# Fitting a nanobody to a SPOR domain

This site on a SPOR domain-containing protein from Methylobacteriaceae mixes nonpolar side chains with charges and exposed backbone. A binder must cover the greasy surface while compensating polar groups for the water they lose. All structures and binding effects described here are computed, not measured.

Target: MRLYGAGFLLPVFLLAAAGTSAAAPDSGLWIVAGSFRNPDYSNFQTEAVRKASAAVRRCGLAPFNDFSGKFGFAEGYDVVVVGPYRTRVEADAVLRRLKPCVPDAFLKPGRYLGE

Starting nanobody: QVQLVESGGALVQPGGSLRLSCAASGFTVSSANMRWYRQAPGKEREWVAAITARDGYITYEDSVKGRFTISRDDARNTVYLQMNSLKPEDTAVYYCAALELVDDGFYGFGEDDYHWGQGTQVTVSS

In silico complex, binder last:
């Protein structure tokens, strides 16, 4: 990281203090709302992923899908996730909201490593 | 070795009741998502009822709500399906299915991830 001494003795330094948003946007508690075996690393199980994503949206939540390994989960799955969430209390509330649409959904800590 | 053995299927008249059992071995039913499926002649296998690992969250397919009840007996390592007010359209082979946790609380829940029993025949006919 390059810091120019230019300047701002930012009050922002105080806002960047670790207390409030410690987790990176791609780290935290994920809700796994779809998990479909793909050990050959073939094309995504497009129909299963689409159905799971639609189920998430029916509960008013925003789905996202990728390979399980990119989240630090067990390898060899296509996953549909919601999150991440920073606290267990928040994540549990979202999971309860999702369960009527996706009964098999579960929480898993993870760090998403990109597209 | 995982095994699921269904029992209790029979011929019954419309309006009757049956209780199906799914005895599990090789894993603990409370640590798996447990489901009942059914397959009528000439039709695709369809989901009927489910109870999730640990928290025991229960769901039903709409056509069986209020008539069927899934339950889990951890002491007997067995899952049940109580079927009341049976109709001819409930005629099918009923399958128990189990999805074990894989790694550190993770599991897959596509159709290929389930262990299946052999099935038990339910026939609703006069």
């Amino acid at each position: 990281m390059r810091l120019y001494g230019a300047g701002f003795l930012l009050p922002v330094f105080l806002l960047a203090a670790a207390g409030t948003s410690a987790a990176a946007p791609d780290s935290g508690l994920w809700i796994v709302a779809g998990s479909f075996r793909n050990p050959d690393y073939s094309n995504f199980q497009t129909e299963a992923v689409r159905k799971a994503s639609a189920a998430v949206r029916r509960c008013g939540l925003a789905p996202f899908n990728d390979f399980s390994g990119k989240f630090g989960f067990a390898e060899g799955y296509d996953v549909v996730v919601v999150g991440p969430y920073r606290t267990r209390v928040e994540a549990d509330a979202v999971l309860r909201r999702l369960k009527p649409c996706v009964p098999d959904a579960f929480l898993k800590p993870g760090r998403y490593l990109g597209e | 070795q995982v095994q699921l053995v269904e029992s209790g299927g029979a011929l019954v008249q419309p309006g009757g009741s049956l209780r199906l059992s799914c005895a599990a071995s090789g894993f603990t039913v409370s640590s798996a998502n447990m489901r009942w499926y059914r397959q009528a002649p000439g039709k695709e296998r369809e989901w009927v009822a489910a109870i999730t690992a640990r928290d025991g969250y229960i769901t039903y397919e709409d056509s069986v709500k209020g008539r069927f009840t899934i339950s889990r007996d951890d002491a007997r390592n067995t899952v049940y399906l109580q079927m009341n007010s049976l109709k001819p359209e409930d005629t099918a082979v009923y399958y128990c299915a189990a999805l074990e946790l894989v790694d550190d609380g993770f599991y897959g829940f596509g159709e290929d991830d389930y262990h299946w029993g052999q099935g038990t025949q339910v026939t609703v006919s006069s």

Numbering is sequential along each chain, not by an antibody scheme. Each trial makes replacements in the parent, the best binder so far.

## Trial 1: R35M

Binder Arg35, in CDR1, forms a salt bridge with target Asp104. Which is predicted to bind more tightly, the R35M variant or the parent?

Result: The parent, which stays. The variant cannot be placed reliably, probably because methionine offers the carboxylate no polar partner.

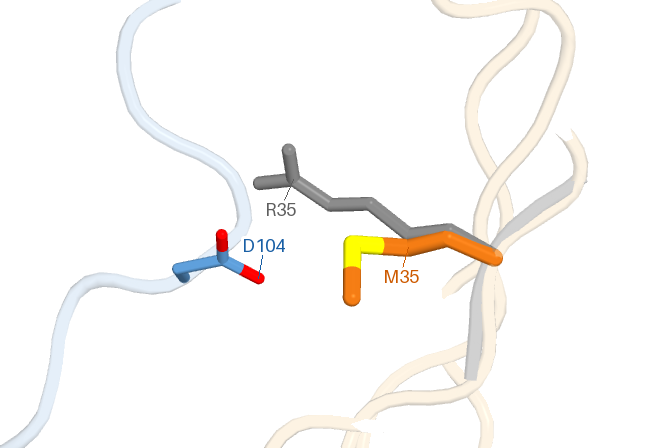
R35M overlaid on the parent's pose near target Asp104, with the old side chain gray, the new orange and the target blue. The close-ups each come from a single predicted structure, whose polar contacts are dashed; the text counts only contacts that most of the models share.

## Trial 2: G105P

Binder Gly105, in CDR3, grazes target Phe106. Is predicted binding up, down or flat after G105P?

Result: Down, with no dependable binding geometry. Proline may restrict a backbone that needs glycine's freedom.

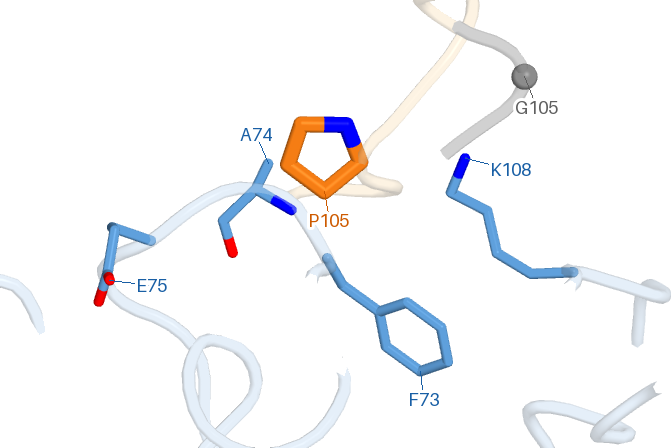
G105P overlaid on the parent's pose near target Phe73, Ala74, Glu75 and Lys108.

## Trial 3: G108N

Binder Gly108, in CDR3, brushes target Ser35 and Tyr77. Is the G108N variant expected to bind more tightly than the parent?

Result: No; predicted binding is weaker and the placement uncertain. There may be little room for a side chain.

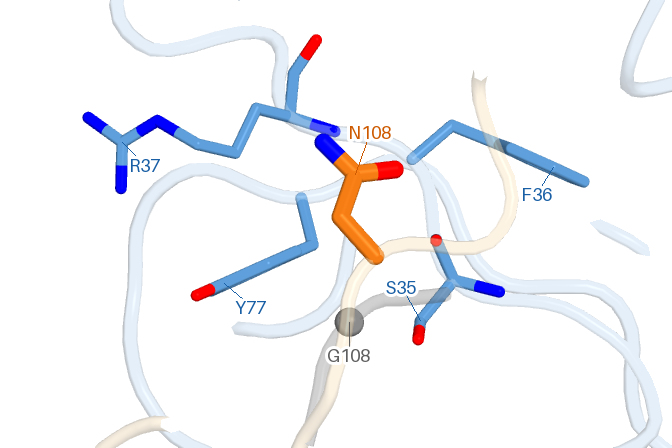
G108N beside target Ser35, Phe36, Arg37 and Tyr77.

## Trial 4: N33Y

Binder Asn33, in CDR1, hydrogen-bonds to target Asp104. Should N33Y be a priority to make?

Result: Yes; predicted binding rises, and this becomes the parent. Tyr33 rests against target Asp104 and hydrogen-bonds to target Lys99, while binder Val102 and Asp103 gain contact with target Tyr77 and Ala74, respectively. Tyrosine's longer reach may contribute.

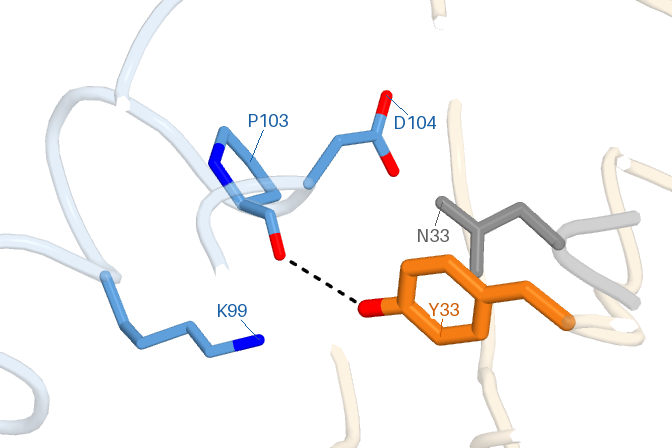
N33Y beside target Lys99, Pro103 and Asp104.

## Trial 5: S31R, G105S and F106D

Binder Ser31, in CDR1, makes no lasting contact. In CDR3, Gly105 skims target Phe106 and Lys108, while binder Phe106 nestles among those residues and target Phe73, Ala74, Tyr77 and Val79. Which is predicted to bind more tightly, the triple variant or the parent?

Result: The parent, by far. The variant finds no convincing fit. Putting aspartate into a nonpolar patch is a likely cost, but no replacement is isolated.

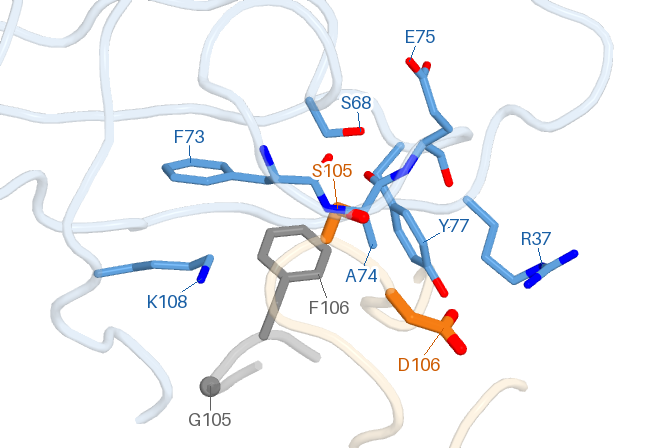
F106D and G105S overlaid on the parent's pose near target Phe73, Ala74, Tyr77 and Lys108.

## Trial 6: L99I

Binder Leu99, in CDR3, has no consistent target contact. Does L99I move predicted binding up, down or nowhere?

Result: Sharply down, leaving the placement unresolved. Direct contacts do not explain this.

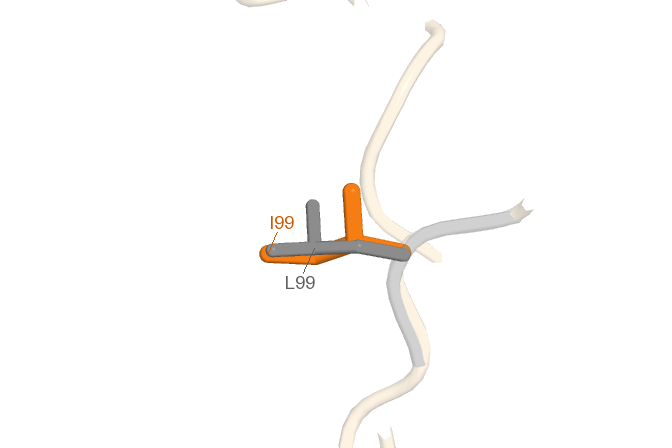
L99I overlaid on the parent's pose, with no target residue near enough to draw.

## Trial 7: R35H

Binder Arg35 still pairs with the charge of target Asp104. Does R35H tighten modelled binding?

Result: No; it is far weaker, and no trustworthy pose emerges. The shorter histidine may fail to reach the carboxylate in this parent.

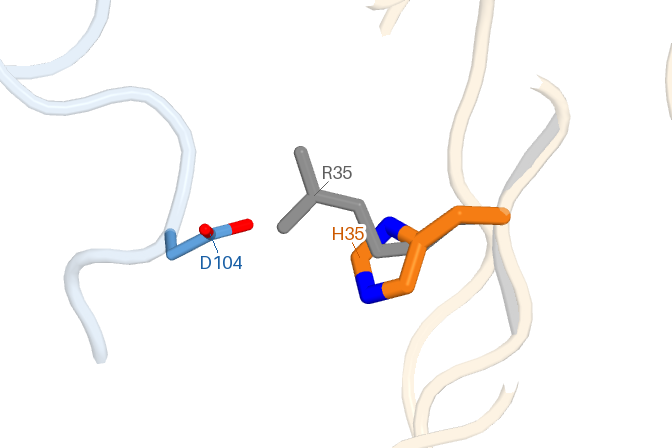
R35H overlaid on the parent's pose near target Asp104.

## Trial 8: Y107F

Binder Tyr107, in CDR3, lies against target Phe106, and its backbone hydrogen-bonds to target Ser35. Does Y107F deserve priority?

Result: No; predicted binding falls steeply, without a reliable pose. Phenylalanine could make both contacts, so they do not explain the loss. The hydroxyl may matter: in the starting design it bonds to the backbone of target Asp104.

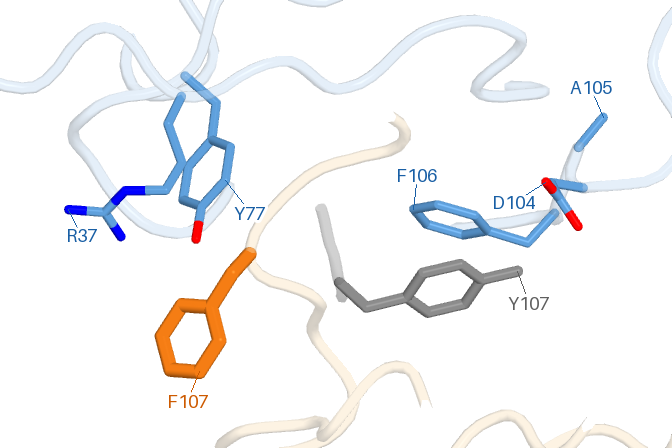
Y107F overlaid on the parent's pose near target Asp104, Ala105 and Phe106.

## Trial 9: Y33N, L101V and D112E

Binder Tyr33 touches target Asp104 and hydrogen-bonds to target Lys99. Leu101 and Asp112, in CDR3, lack steady partners on the target. Which has the tighter predicted binding, this variant or the parent?

Result: The variant, which becomes the parent. Asn33 regains its hydrogen bond to target Asp104, and Glu112 lies against target Arg37. Binder Thr52 gains contact with target Pro103, and binder Tyr57 with target Lys99 and Pro100, while binder Trp47, Val102 and Asp103 lose contacts. Glutamate's extra length may help, but the credit cannot be divided.

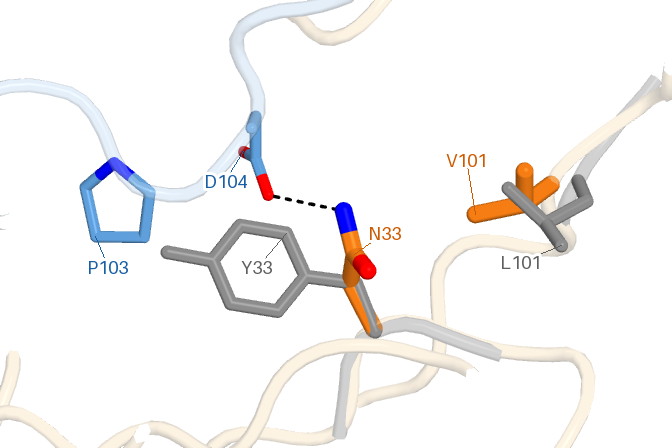
Y33N and L101V near target Pro103 and Asp104, with the old binder overlaid on the new pose.

## Trial 10: L99I

Binder Leu99 now rests against target Asp104. Is predicted binding up, down or flat after L99I?

Result: Far down. Ile99 scarcely reaches target Asp104. Binder Tyr107 gains a bond to that residue's backbone, but binder Asn33 loses its hydrogen bond, and CDR2 loses contacts with target Pro100 and Pro103. Leucine's shape may help seat the binder.

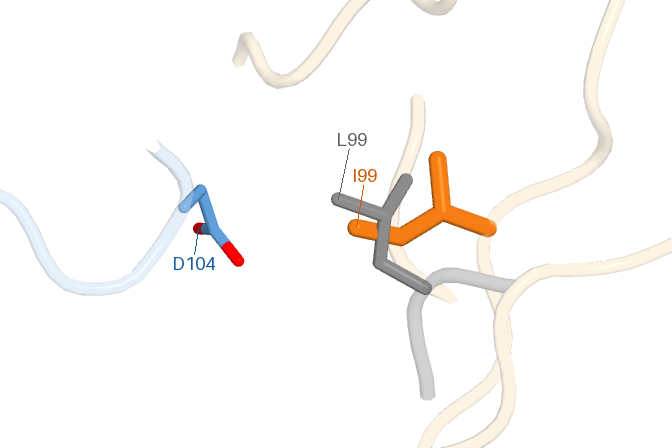
L99I beside target Asp104.

## Trial 11: F106I

Binder Phe106 contacts target Val32, Ser68, Phe73, Ala74, Tyr77, Val79, Phe106 and Lys108. Is the F106I variant expected to bind more tightly than the parent?

Result: No; modelled binding weakens. Ile106 retains only target Val32, Phe73, Ala74 and Tyr77, and binder Thr52, Tyr57 and Glu112 also lose contacts. Isoleucine seems too small to span the patch.

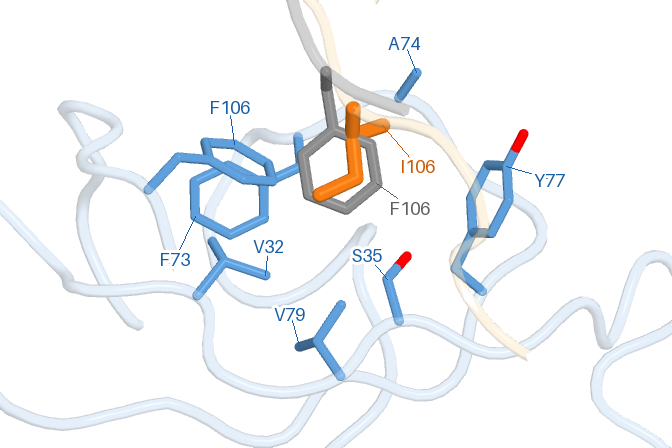
F106I among target Val32, Phe73, Ala74, Tyr77, Val79 and Phe106.

## Trial 12: R35H

Binder Arg35 keeps its salt bridge to target Asp104 in the current parent. Should R35H be prioritized here?

Result: Yes; predicted binding rises greatly, and this becomes the parent. His35 hydrogen-bonds to target Asp104. The parent in trial 7 differs at positions 33, 101 and 112, so context matters. Perhaps compact Asn33 lets histidine approach the carboxylate where Tyr33 does not.

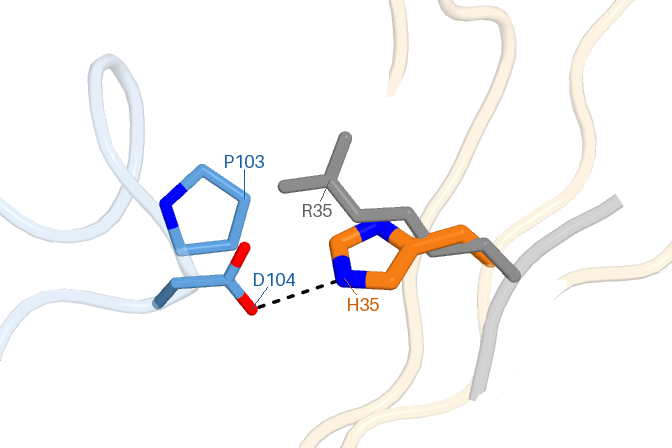
R35H beside target Pro103 and Asp104.

## Trial 13: G110L

Binder Gly110, in CDR3, hydrogen-bonds backbone to backbone with target Ser35. Which is computed to bind more tightly, the G110L variant or the parent?

Result: The parent, by a wide margin. Leu110 touches target Phe36 and binder Phe106 gains contact with target Ser35, but the backbone bond disappears. Added bulk probably pushes the backbones apart.

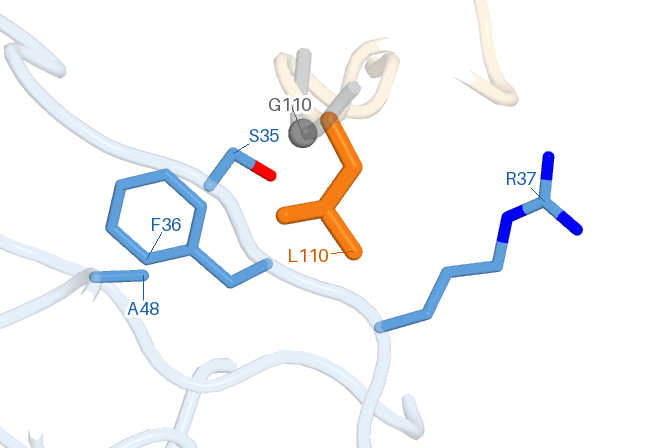
G110L beside target Ser35, Phe36, Arg37 and Ala48.

## Trial 14: L99E, G108H and D113W

In CDR3, Leu99 meets target Asp104, Gly108 grazes target Ser35 and Tyr77, and Asp113 forms a salt bridge with target Arg37. Is predicted binding up, down or flat after these replacements?

Result: Steeply down, with no credible placement. Repulsion from target Asp104, crowding and a lost salt bridge are all plausible, and cannot be separated.

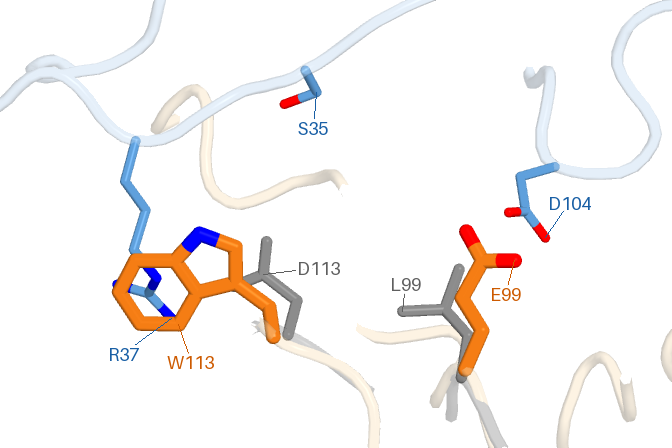
L99E and D113W overlaid on the parent's pose near target Ser35, Arg37 and Asp104.

## Trial 15: Y57T, T59K and F106Y

In CDR2, Tyr57 leans on target Lys99 and Pro100, and Thr59 on the same proline. Binder Phe106 covers the patch around target Phe73. Do these replacements tighten predicted binding?

Result: No; it is far weaker, and the pose is uncertain. Lost aromatic packing, a positive charge near target Lys99 or a buried hydroxyl could each contribute.

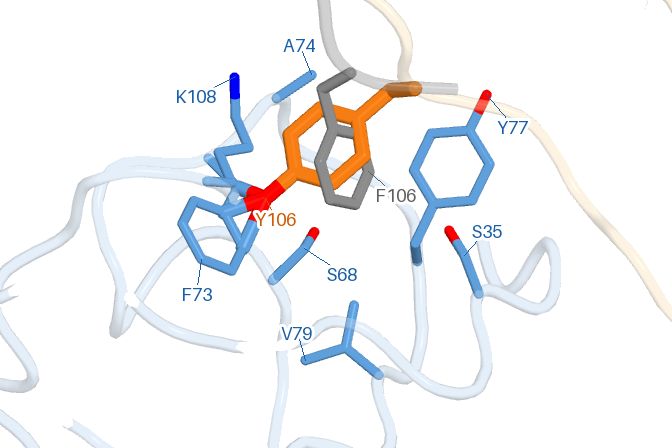
F106Y among target Ser68, Phe73, Ala74, Tyr77, Val79 and Lys108.

## Trial 16: L99A

Binder Leu99 sits against target Asp104. Is L99A worth prioritizing?

Result: No; predicted binding drops sharply. Ala99 hardly reaches target Asp104. Binder Thr59 and Phe106 gain contacts, but Thr52 and Tyr57 lose theirs with the target prolines, and Gly110 loses its backbone bond. As with isoleucine, changing leucine's shape seems to unsettle the wider interface.

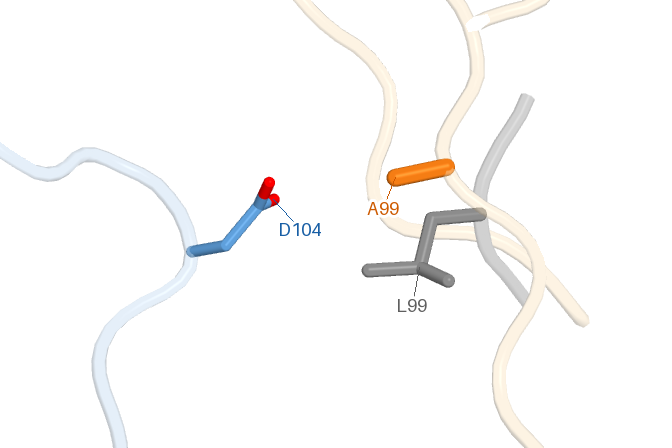
L99A beside target Asp104.

## What this target wants

The best design comes from trial 12 and carries R35H, L101V and D112E. Its predicted binding is far better than the starting design's, and its interface is modelled with confidence.

Final nanobody: QVQLVESGGALVQPGGSLRLSCAASGFTVSSANMHWYRQAPGKEREWVAAITARDGYITYEDSVKGRFTISRDDARNTVYLQMNSLKPEDTAVYYCAALEVVDDGFYGFGEEDYHWGQGTQVTVSS

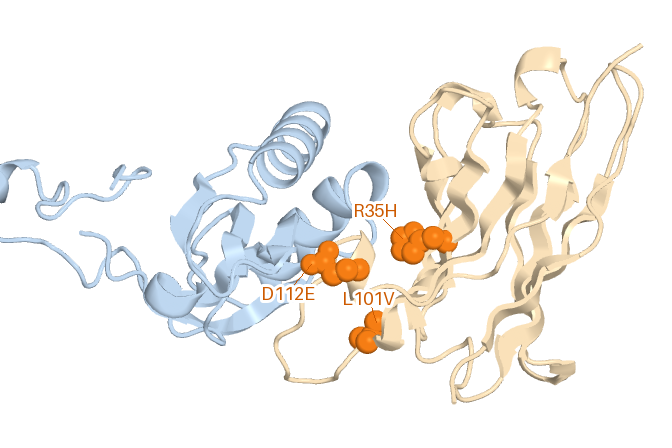
The final complex, with the target pale blue, the binder pale orange and the R35H, L101V and D112E side chains as orange spheres.

The predictions favor phenylalanine at binder position 106, spanning the nonpolar patch around target Phe73, Tyr77 and Val79. Binder Tyr107 and Phe109 add aromatic packing and, with Gly110, offer backbone hydrogen bonds to target Ser35.

Around target Asp104, they favor hydrogen-bond donors, namely binder Asn33, His35 and Tyr114, supported by Leu99. Histidine's advantage appears only in the parent carrying Asn33, Val101 and Glu112.

At the edges, acidic binder Glu112 and Asp113 meet target Arg37, and framework Glu44 pairs with target Lys51. Binder Trp47, Ala50, Thr52, Tyr57 and Thr59 cover target Pro100 and Pro103. None of these edge positions is tested alone.

The predictions argue against replacing binder glycines 105, 108 and 110, reshaping Leu99, shrinking Phe106, removing the Tyr107 hydroxyl or making position 35 nonpolar.